Engineer: This site on adenylate kinase from Helicobacter trogontum is mostly helical and mixes greasy side chains with charged ones. How does a nanobody cover the former without burying the latter unpaired?

The target sequence is: MIVLIGGESHTGKTLLAQRLLETYHYPYMSLDHLKMGFIKGLKNPPFSVEEDSKIAAFLWDIVLGIIETCNENEQNLILEGIYIKPKDVRILLDSYPFSPIKVFFHLFKAIYSKTL

The starting nanobody is: QVQLVESGGGLVQAGGSLRLSCAASGSIENARRMGWYRQAPGKQRELVAAILRSGRINYADSVKGRFTISRDNAKNTVYLQMNSLKPGDTAVYYCNLVSTDYSGLSHYWGQGTQVTVSS

Predicted starting complex, target first:
């Protein structure tokens, strides 16, 4: 099952992620850590910290590959980051209705689960 | 921006076959996902079949073994072969494409093609 944790920078998202880790005990990945991994780890990074639009496009391609791999392997994962916005989640849920996905936003208490 | 145009819908008797086509205005090679959805009157739009950039395919349980999705990147076209059609397959069928861009995730829809299965 994939658990998505989204929200703006000022939303207490870290506290929500910690409580969900205590509940699910799933592996956790921060999209900010993934972003900084590319910036610090690559000889020629594909973006700088200030290029939010390039970061969002690049990270979503990677995130979709991770989600698809986890679903194929029946693996659990928590994904957290500011790049997970309500618009993106709607597209993701409509595009992958057979995948077990739960979504949490601190700004509104909406739970989006997998559908069949 | 990508434009999607569906074709191949129509009226068919139960047990018959139809092939839907979805032509894209641009390259589909880098599309993250293309799929077919359907919407019957008074019902929500539902996923029928999808093909991922990796080549992995997902089907709704109600169409497994009867429908086949495929794509031709050279023609920028996705197909849905529908066999052993049932009256319950009657719907408007929509092509969908999912991509990534500077706004994050984006999706594109065709205008739909009517499929009517008579008993």
């Amino acid at each position: 099952m994939i658990v998505l944790i989204g929200g703006e920078s000022h939303t207490g998202k870290t506290l929500l992620a910690q409580r969900l880790l205590e509940t699910y005990h799933y592996p956790y990945m921060s999209l900010d850590h993934l972003k900084m991994g590319f910036i610090k780890g690559l000889k020629n990074p594909p973006f700088s910290v200030e290029e939010d639009s390039k970061i969002a496009a690049f990270l979503w391609d990677i995130v979709l590959g991770i989600i698809e791999t986890c679903n194929e392997n029946e693996q659990n994962l928590i994904l957290e980051g500011i790049y997970i916005k309500p618009k993106d989640v709607r597209i993701l849920l409509d595009s992958y209705p057979f995948s077990p996905i739960k979504v949490f936003f601190h700004l509104f208490k909406a739970i989006y689960s997998k559908t069949l | 921006q990508v434009q999607l145009v569906e074709s191949g819908g129509g009226l068919v008797q139960a047990g018959g076959s139809l092939r839907l086509s979805c032509a894209a205005s641009g390259s589909i090679e880098n599309a993250r996902r293309m799929g077919w959805y359907r919407q019957a009157p008074g019902k929500q739009r539902e996923l029928v079949a999808a093909i991922l950039r990796s080549g992995r395919i997902n089907y709704a349980d109600s169409v497994k073994g009867r429908f086949t999705i495929s794509r031709d990147n050279a023609k920028n076209t996705v197909y849905l072969q529908m066999n052993s059609l049932k009256p319950g397959d009657t719907a408007v069928y929509y092509c969908n494409l999912v991509s990534t861009d500077y706004s994050g995730l984006s999706h594109y829809w065709g205008q739909g093609t009517q499929v009517t299965v008579s008993s």

Analyst: It sets CDR3 against a largely hydrophobic patch, while CDR1 and CDR2 arginines pair with acidic residues. Every structure and binding effect here comes from prediction, not laboratory measurement. Numbering is sequential along each chain, with no antibody scheme, and the parent sequence means the best design so far.

Engineer: What is the verdict on phenylalanine in place of the binder's Leu52, with threonine in place of Leu105?

Analyst: Severely detrimental, by prediction, with no reliable pose. Leu52 in CDR2 rests on the target's Glu68. Leu105 in CDR3 lies against the target's Trp60, Leu64, Asp88 and Ile91. Short, polar threonine probably covers that patch poorly, but either replacement could be responsible.

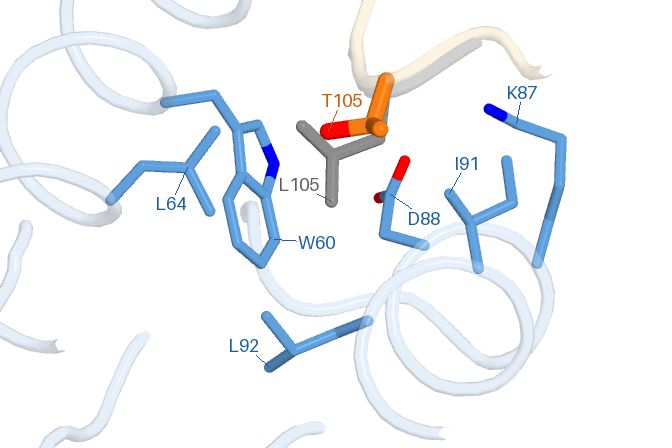
Threonine in place of Leu105, overlaid on the parent pose near target Trp60, Leu64 and Ile91, with the old side chain gray, the new orange and the target blue. Here and below, any dashes link polar atoms that lie close in one sampled model; only those that persist from model to model count as bonds in the text.

Engineer: With threonine in place of Tyr59 and phenylalanine in place of His107, is the variant a stronger binder?

Analyst: No, it is predicted to be far weaker and finds no dependable placement. Tyr59 in CDR2 only grazes the target's Phe98, while His107 in CDR3 sits on the target's Ile91. A larger ring may crowd that spot, though the two effects can't be separated.

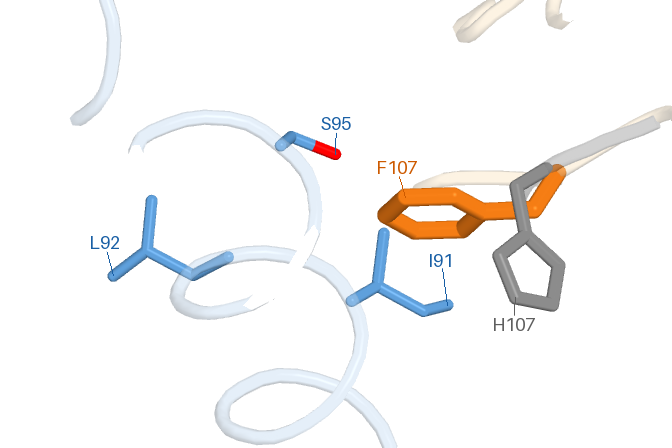
Phenylalanine in place of His107, overlaid on the parent pose near target Ile91, Leu92 and Ser95.

Engineer: Does tyrosine in place of Arg33, with asparagine in place of Arg53, improve complementarity?

Analyst: No, modelled binding worsens sharply, and the docking becomes uncertain. Arg33 in CDR1 hydrogen-bonds to the backbone of the target's Ser95, and Arg53 in CDR2 forms a salt bridge with the target's Asp61. Neither new residue offers arginine's charge or flexible reach.

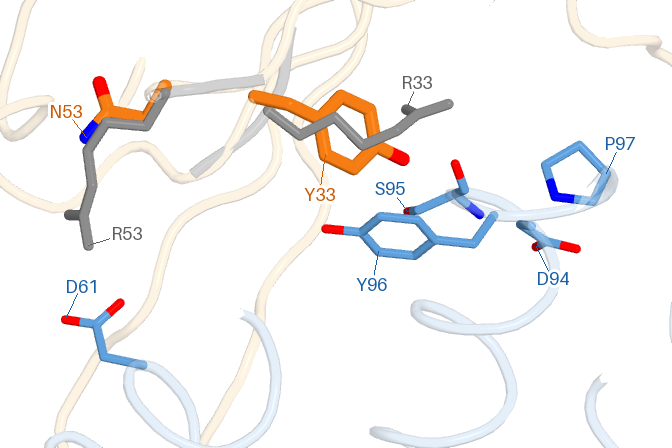
Tyrosine and asparagine in place of Arg33 and Arg53, overlaid on the parent pose near target Asp61 and Ser95.

Engineer: What does tyrosine in place of Arg53, with phenylalanine in place of Asn58, do to binding?

Analyst: It greatly weakens predicted binding, leaving no trustworthy pose. Asn58 in CDR2 has no steady contact to lose, so suspicion falls on the missing salt bridge to the target's Asp61. That remains an inference.

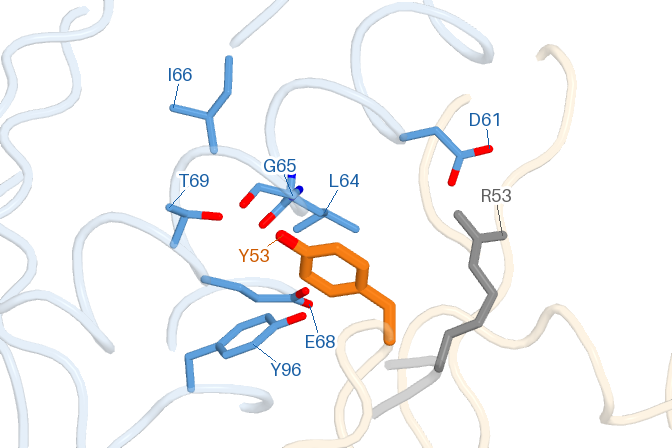
Tyrosine in place of Arg53, overlaid on the parent pose near target Asp61, Leu64 and Glu68.

Engineer: With serine in place of His107, does the nanobody hold on as well as before?

Analyst: Yes, and it is predicted to hold better. Serine still touches the target's Ile91. The binder's Leu105 now reaches the target's Leu92, and framework Asn96 hydrogen-bonds to the target's Ser95. Framework Tyr37 shifts its hydrogen bond from the backbone of the target's Asp94 to that of Ser95. The smaller side chain may let the surfaces settle together. This becomes the parent sequence.

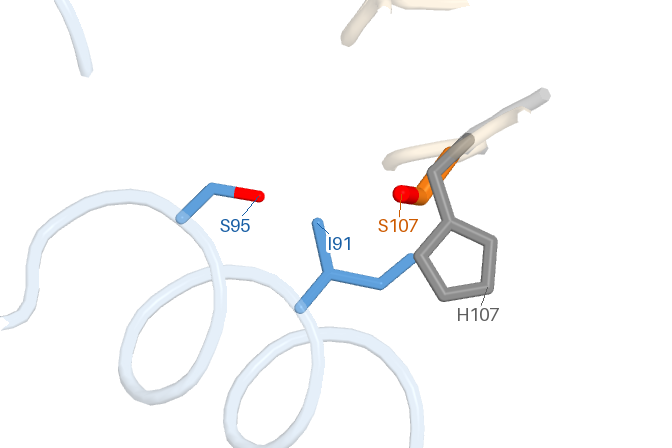
Serine in place of His107, with target Ile91 and Ser95.

Engineer: Is valine in place of Gly104 an upgrade?

Analyst: No, it is a steep predicted downgrade, with no convincing complex. This CDR3 glycine skims the target's Ala56, Trp60, Lys87 and Asp88. A branched side chain may not fit there, or may restrict a backbone bend that glycine allows.

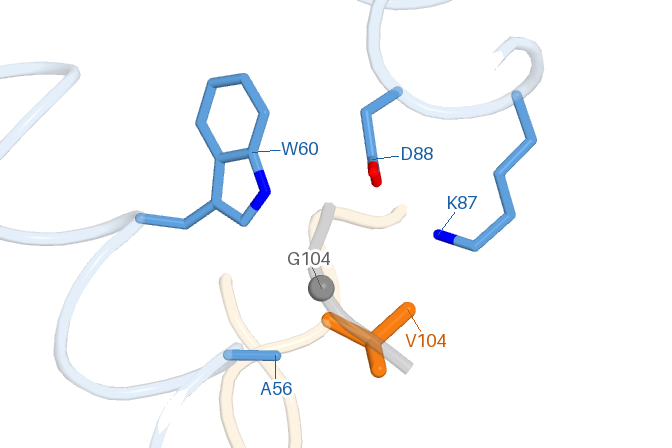
Valine in place of Gly104, overlaid on the parent pose near target Ala56, Trp60, Lys87 and Asp88.

Engineer: And the verdict on phenylalanine in place of Leu105, with tyrosine in place of Ser107?

Analyst: Highly detrimental in the model, which cannot place the nanobody reliably. Both parent residues lie against the target's Ile91, so two rigid rings may overfill that region.

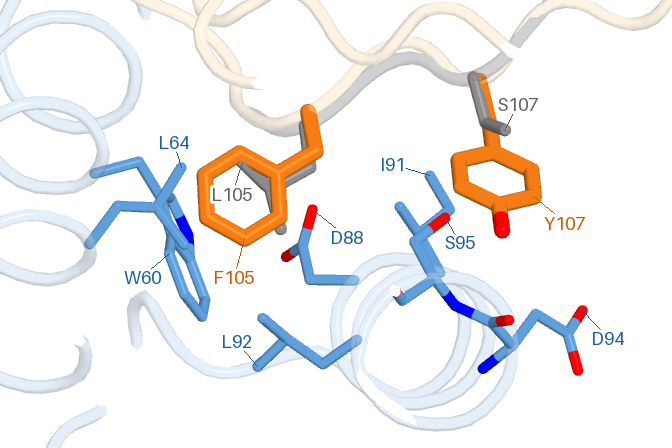
Phenylalanine and tyrosine in place of Leu105 and Ser107, overlaid on the parent pose near target Trp60, Leu64 and Ile91.

Engineer: Does serine in place of Val98, with tyrosine in place of Leu105, make a stronger binder?

Analyst: No, a much weaker one by prediction, without a credible pose. Val98 in CDR3 gives the target's Ile91 a nonpolar partner, which serine would not. Smaller and larger residues at binder position 105 have both fared badly, suggesting that leucine's shape matters, but always alongside another replacement.

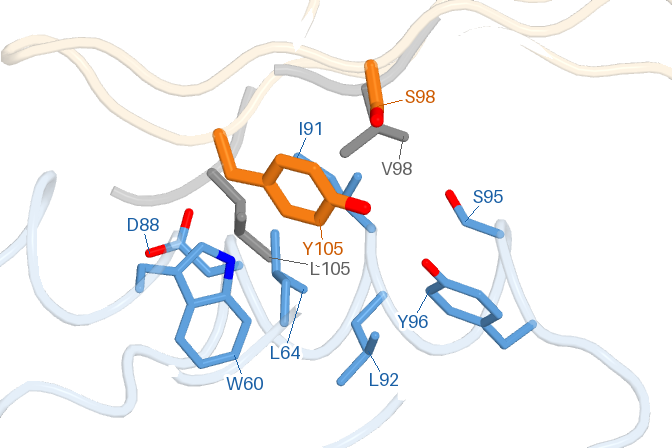
Tyrosine and serine in place of Leu105 and Val98, with target Trp60, Leu64 and Ile91.

Engineer: Does asparagine in place of Arg32, with glutamate in place of Arg56, improve the fit?

Analyst: No, predicted binding is about unchanged. Arg32 in CDR1 forms salt bridges with the target's Asp61 and Glu68; asparagine hydrogen-bonds to Asp61 and keeps the contact with the target's Leu64. In CDR2, Glu56 turns a salt bridge with the target's Glu72 into a like-charge encounter. The contacts don't explain why this costs so little. The parent sequence stays.

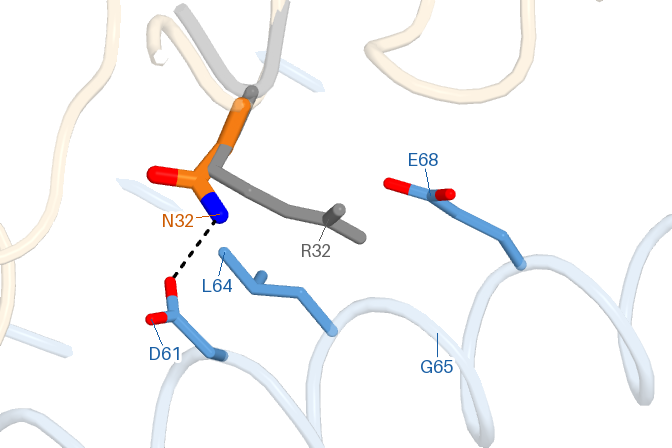
Asparagine in place of Arg32, with target Asp61, Leu64 and Glu68.

Engineer: What does tyrosine in place of Asn58 do?

Analyst: It strengthens computed binding. A position with no steady partner now lays a ring against the target's Phe98, plausibly burying more nonpolar surface. The binder's Tyr37 returns to the backbone of the target's Asp94, and both its bond and Asn96's to the target's Ser95 disappear. Tyr58 is carried forward.

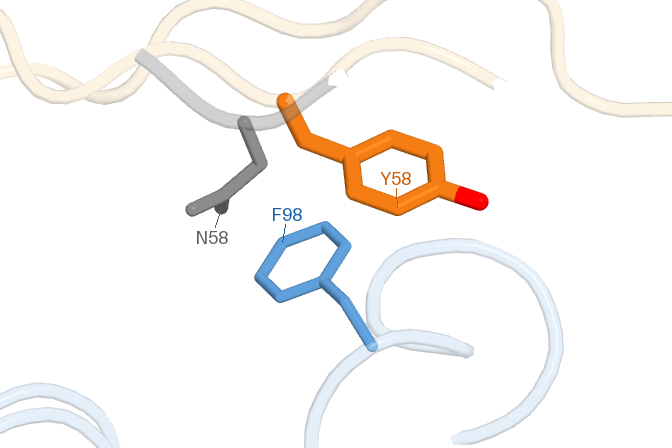
Tyrosine in place of Asn58, with target Phe98.

Engineer: With aspartate in place of Tyr102, is the grip as good as before?

Analyst: Yes, about as good, the prediction says. Either side chain at this CDR3 position touches the target's Ser53, so the ring seems dispensable. The parent sequence is kept.

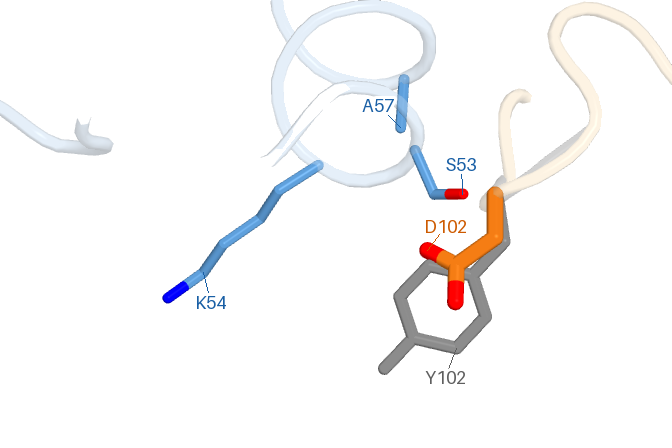
Aspartate in place of Tyr102, with target Ser53, Lys54 and Ala57.

Engineer: Is aspartate in place of Tyr102, together with glycine in place of Ser103, an upgrade?

Analyst: Yes, a predicted upgrade. Gly103 keeps the backbone hydrogen bond to the target's Lys87 and adds a backbone-to-backbone bond with the target's Ser53, though the binder's Thr100 loses its hydrogen bond to the target's Asp61. Since aspartate alone is neutral, glycine appears to make the difference, at least beside Asp102, perhaps by letting the loop bend closer. Both enter the parent sequence.

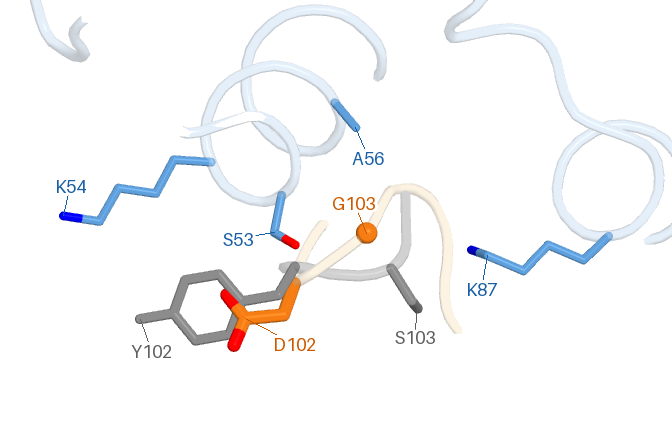
Aspartate and glycine in place of Tyr102 and Ser103, with target Ser53 and Lys87.

Engineer: What is the verdict on glutamate in place of Arg32, with isoleucine in place of Thr100?

Analyst: Very detrimental, as modelled, with no well-defined pose. Glutamate would face the target's Asp61 and Glu68 with their own charge, unlike the tolerated asparagine. Thr100 in CDR3 nestles against the target's Ala57, Trp60 and Asp61, where isoleucine may be too bulky. Either could be the cause.

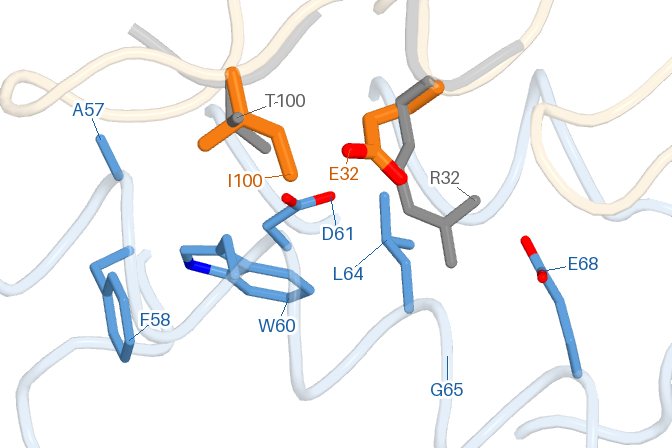
Glutamate and isoleucine in place of Arg32 and Thr100, overlaid on the parent pose near target Trp60, Asp61 and Glu68.

Engineer: Does serine in place of Gly104 give a stronger binder?

Analyst: No, a weaker one by prediction. Serine only brushes the target's Trp60, Lys87 and Asp88. The binder's Thr100 regains its hydrogen bond to the target's Asp61 but leaves the target's Ala57, and Gly103 loses its bond to the target's Ser53. Even a small side chain seems to displace the loop.

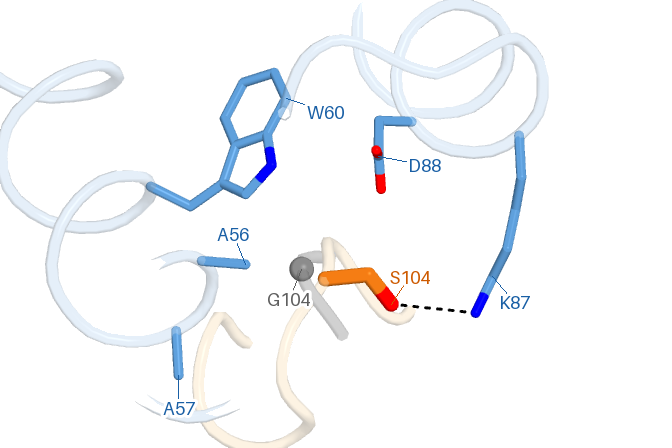
Serine in place of Gly104, with target Trp60, Lys87 and Asp88.

Engineer: Does phenylalanine in place of Tyr58 improve complementarity?

Analyst: No, expected binding is essentially level. The ring still meets the target's Phe98, and the binder's Arg56 picks up a hydrogen bond to the target's Asn71. The ring apparently matters more than the hydroxyl, which also makes Phe58 an unlikely culprit in its earlier pairing with Tyr53. Tyr58 stays.

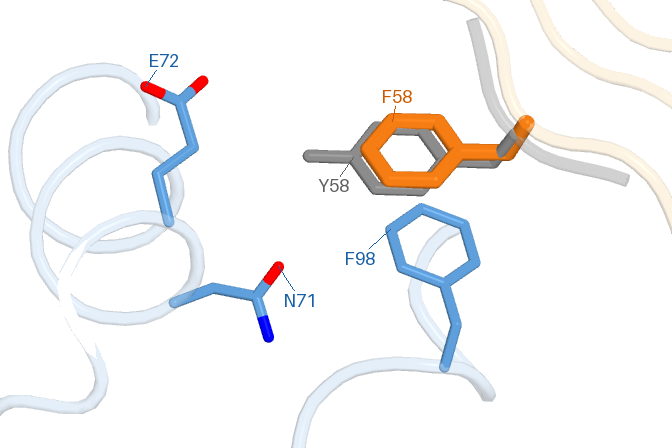
Phenylalanine in place of Tyr58, with target Asn71, Glu72 and Phe98.

Engineer: What does lysine in place of Arg33, with asparagine in place of Asp101, do to binding?

Analyst: Nothing notable; predicted binding holds steady. Lysine still lies against the target's Ser95 but drops the hydrogen bond to its backbone, while the binder's Tyr58 gains one to the target's Asn71. CDR3 position 101 hardly reaches the target either way. Neither replacement is kept.

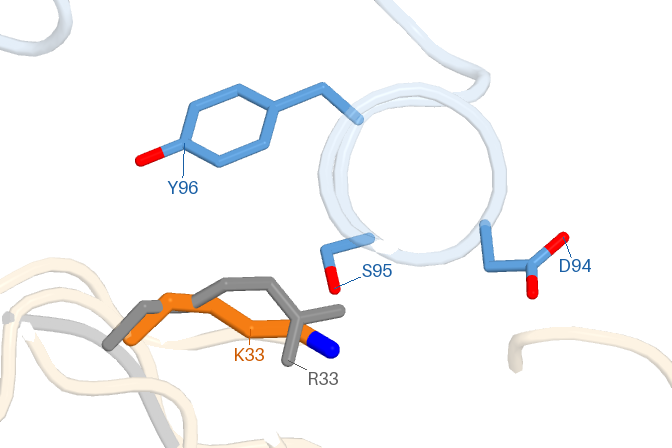
Lysine in place of Arg33, with target Asp94, Ser95 and Tyr96.

Engineer: With arginine in place of Gly104, does the variant hold on as well?

Analyst: No, it is predicted to hold far less well. Arginine brings positive charge close to the target's Lys87, and the binder's Gly103 again loses its bond to the target's Ser53. Repulsion may contribute, but neutral valine and serine also do harm, so the shared problem is probably having any side chain here.

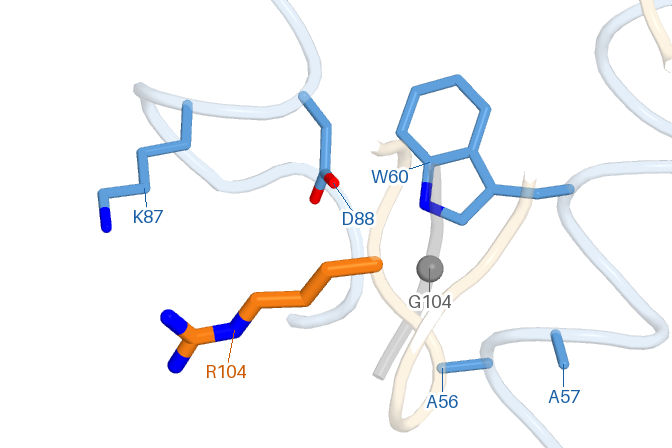
Arginine in place of Gly104, with target Trp60, Lys87 and Asp88.

Engineer: Which design comes out best overall?

Analyst: The one carrying Tyr58, Asp102, Gly103 and Ser107. It is predicted to bind far better than the starting nanobody, with a confidently modelled interface.

Its sequence is: QVQLVESGGGLVQAGGSLRLSCAASGSIENARRMGWYRQAPGKQRELVAAILRSGRIYYADSVKGRFTISRDNAKNTVYLQMNSLKPGDTAVYYCNLVSTDDGGLSSYWGQGTQVTVSS

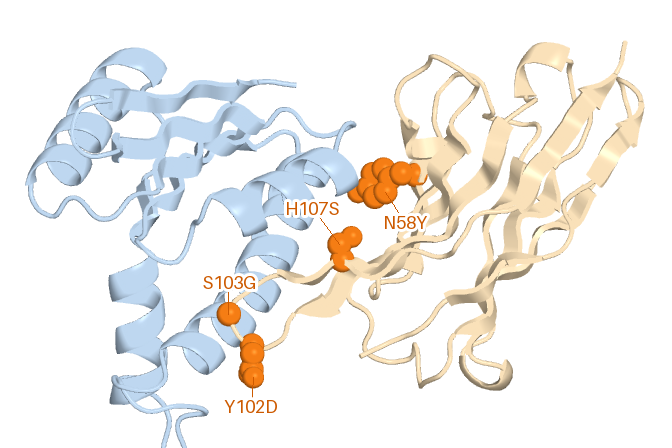
The final complex, with the target pale blue, the binder pale orange and side chains that differ from the start as orange spheres.

Engineer: So what does this target want from a binder?

Analyst: The predictions favor a compact CDR3 over the target's Trp60, Leu64 and Ile91. On the binder, that means Leu105 at the center, Val98 and Thr100 alongside, a small residue at 107, and glycines at 103 and 104 so the backbone can approach the target's Ser53 and Lys87. They also favor an aromatic ring at binder position 58, joining framework Leu47 against the target's Phe98, and keeping Arg53 opposite the target's Asp61. The support for Arg53, Val98, Thr100 and Leu105 comes only from paired replacements.

Binder positions 56, 101 and 102 look more forgiving, as do asparagine at 32 and lysine at 33. The clearest thing to avoid is a side chain at 104. Less certainly, the predictions disfavor large rings at 105 or 107 and a negative charge at 32, facing the target's Asp61 and Glu68.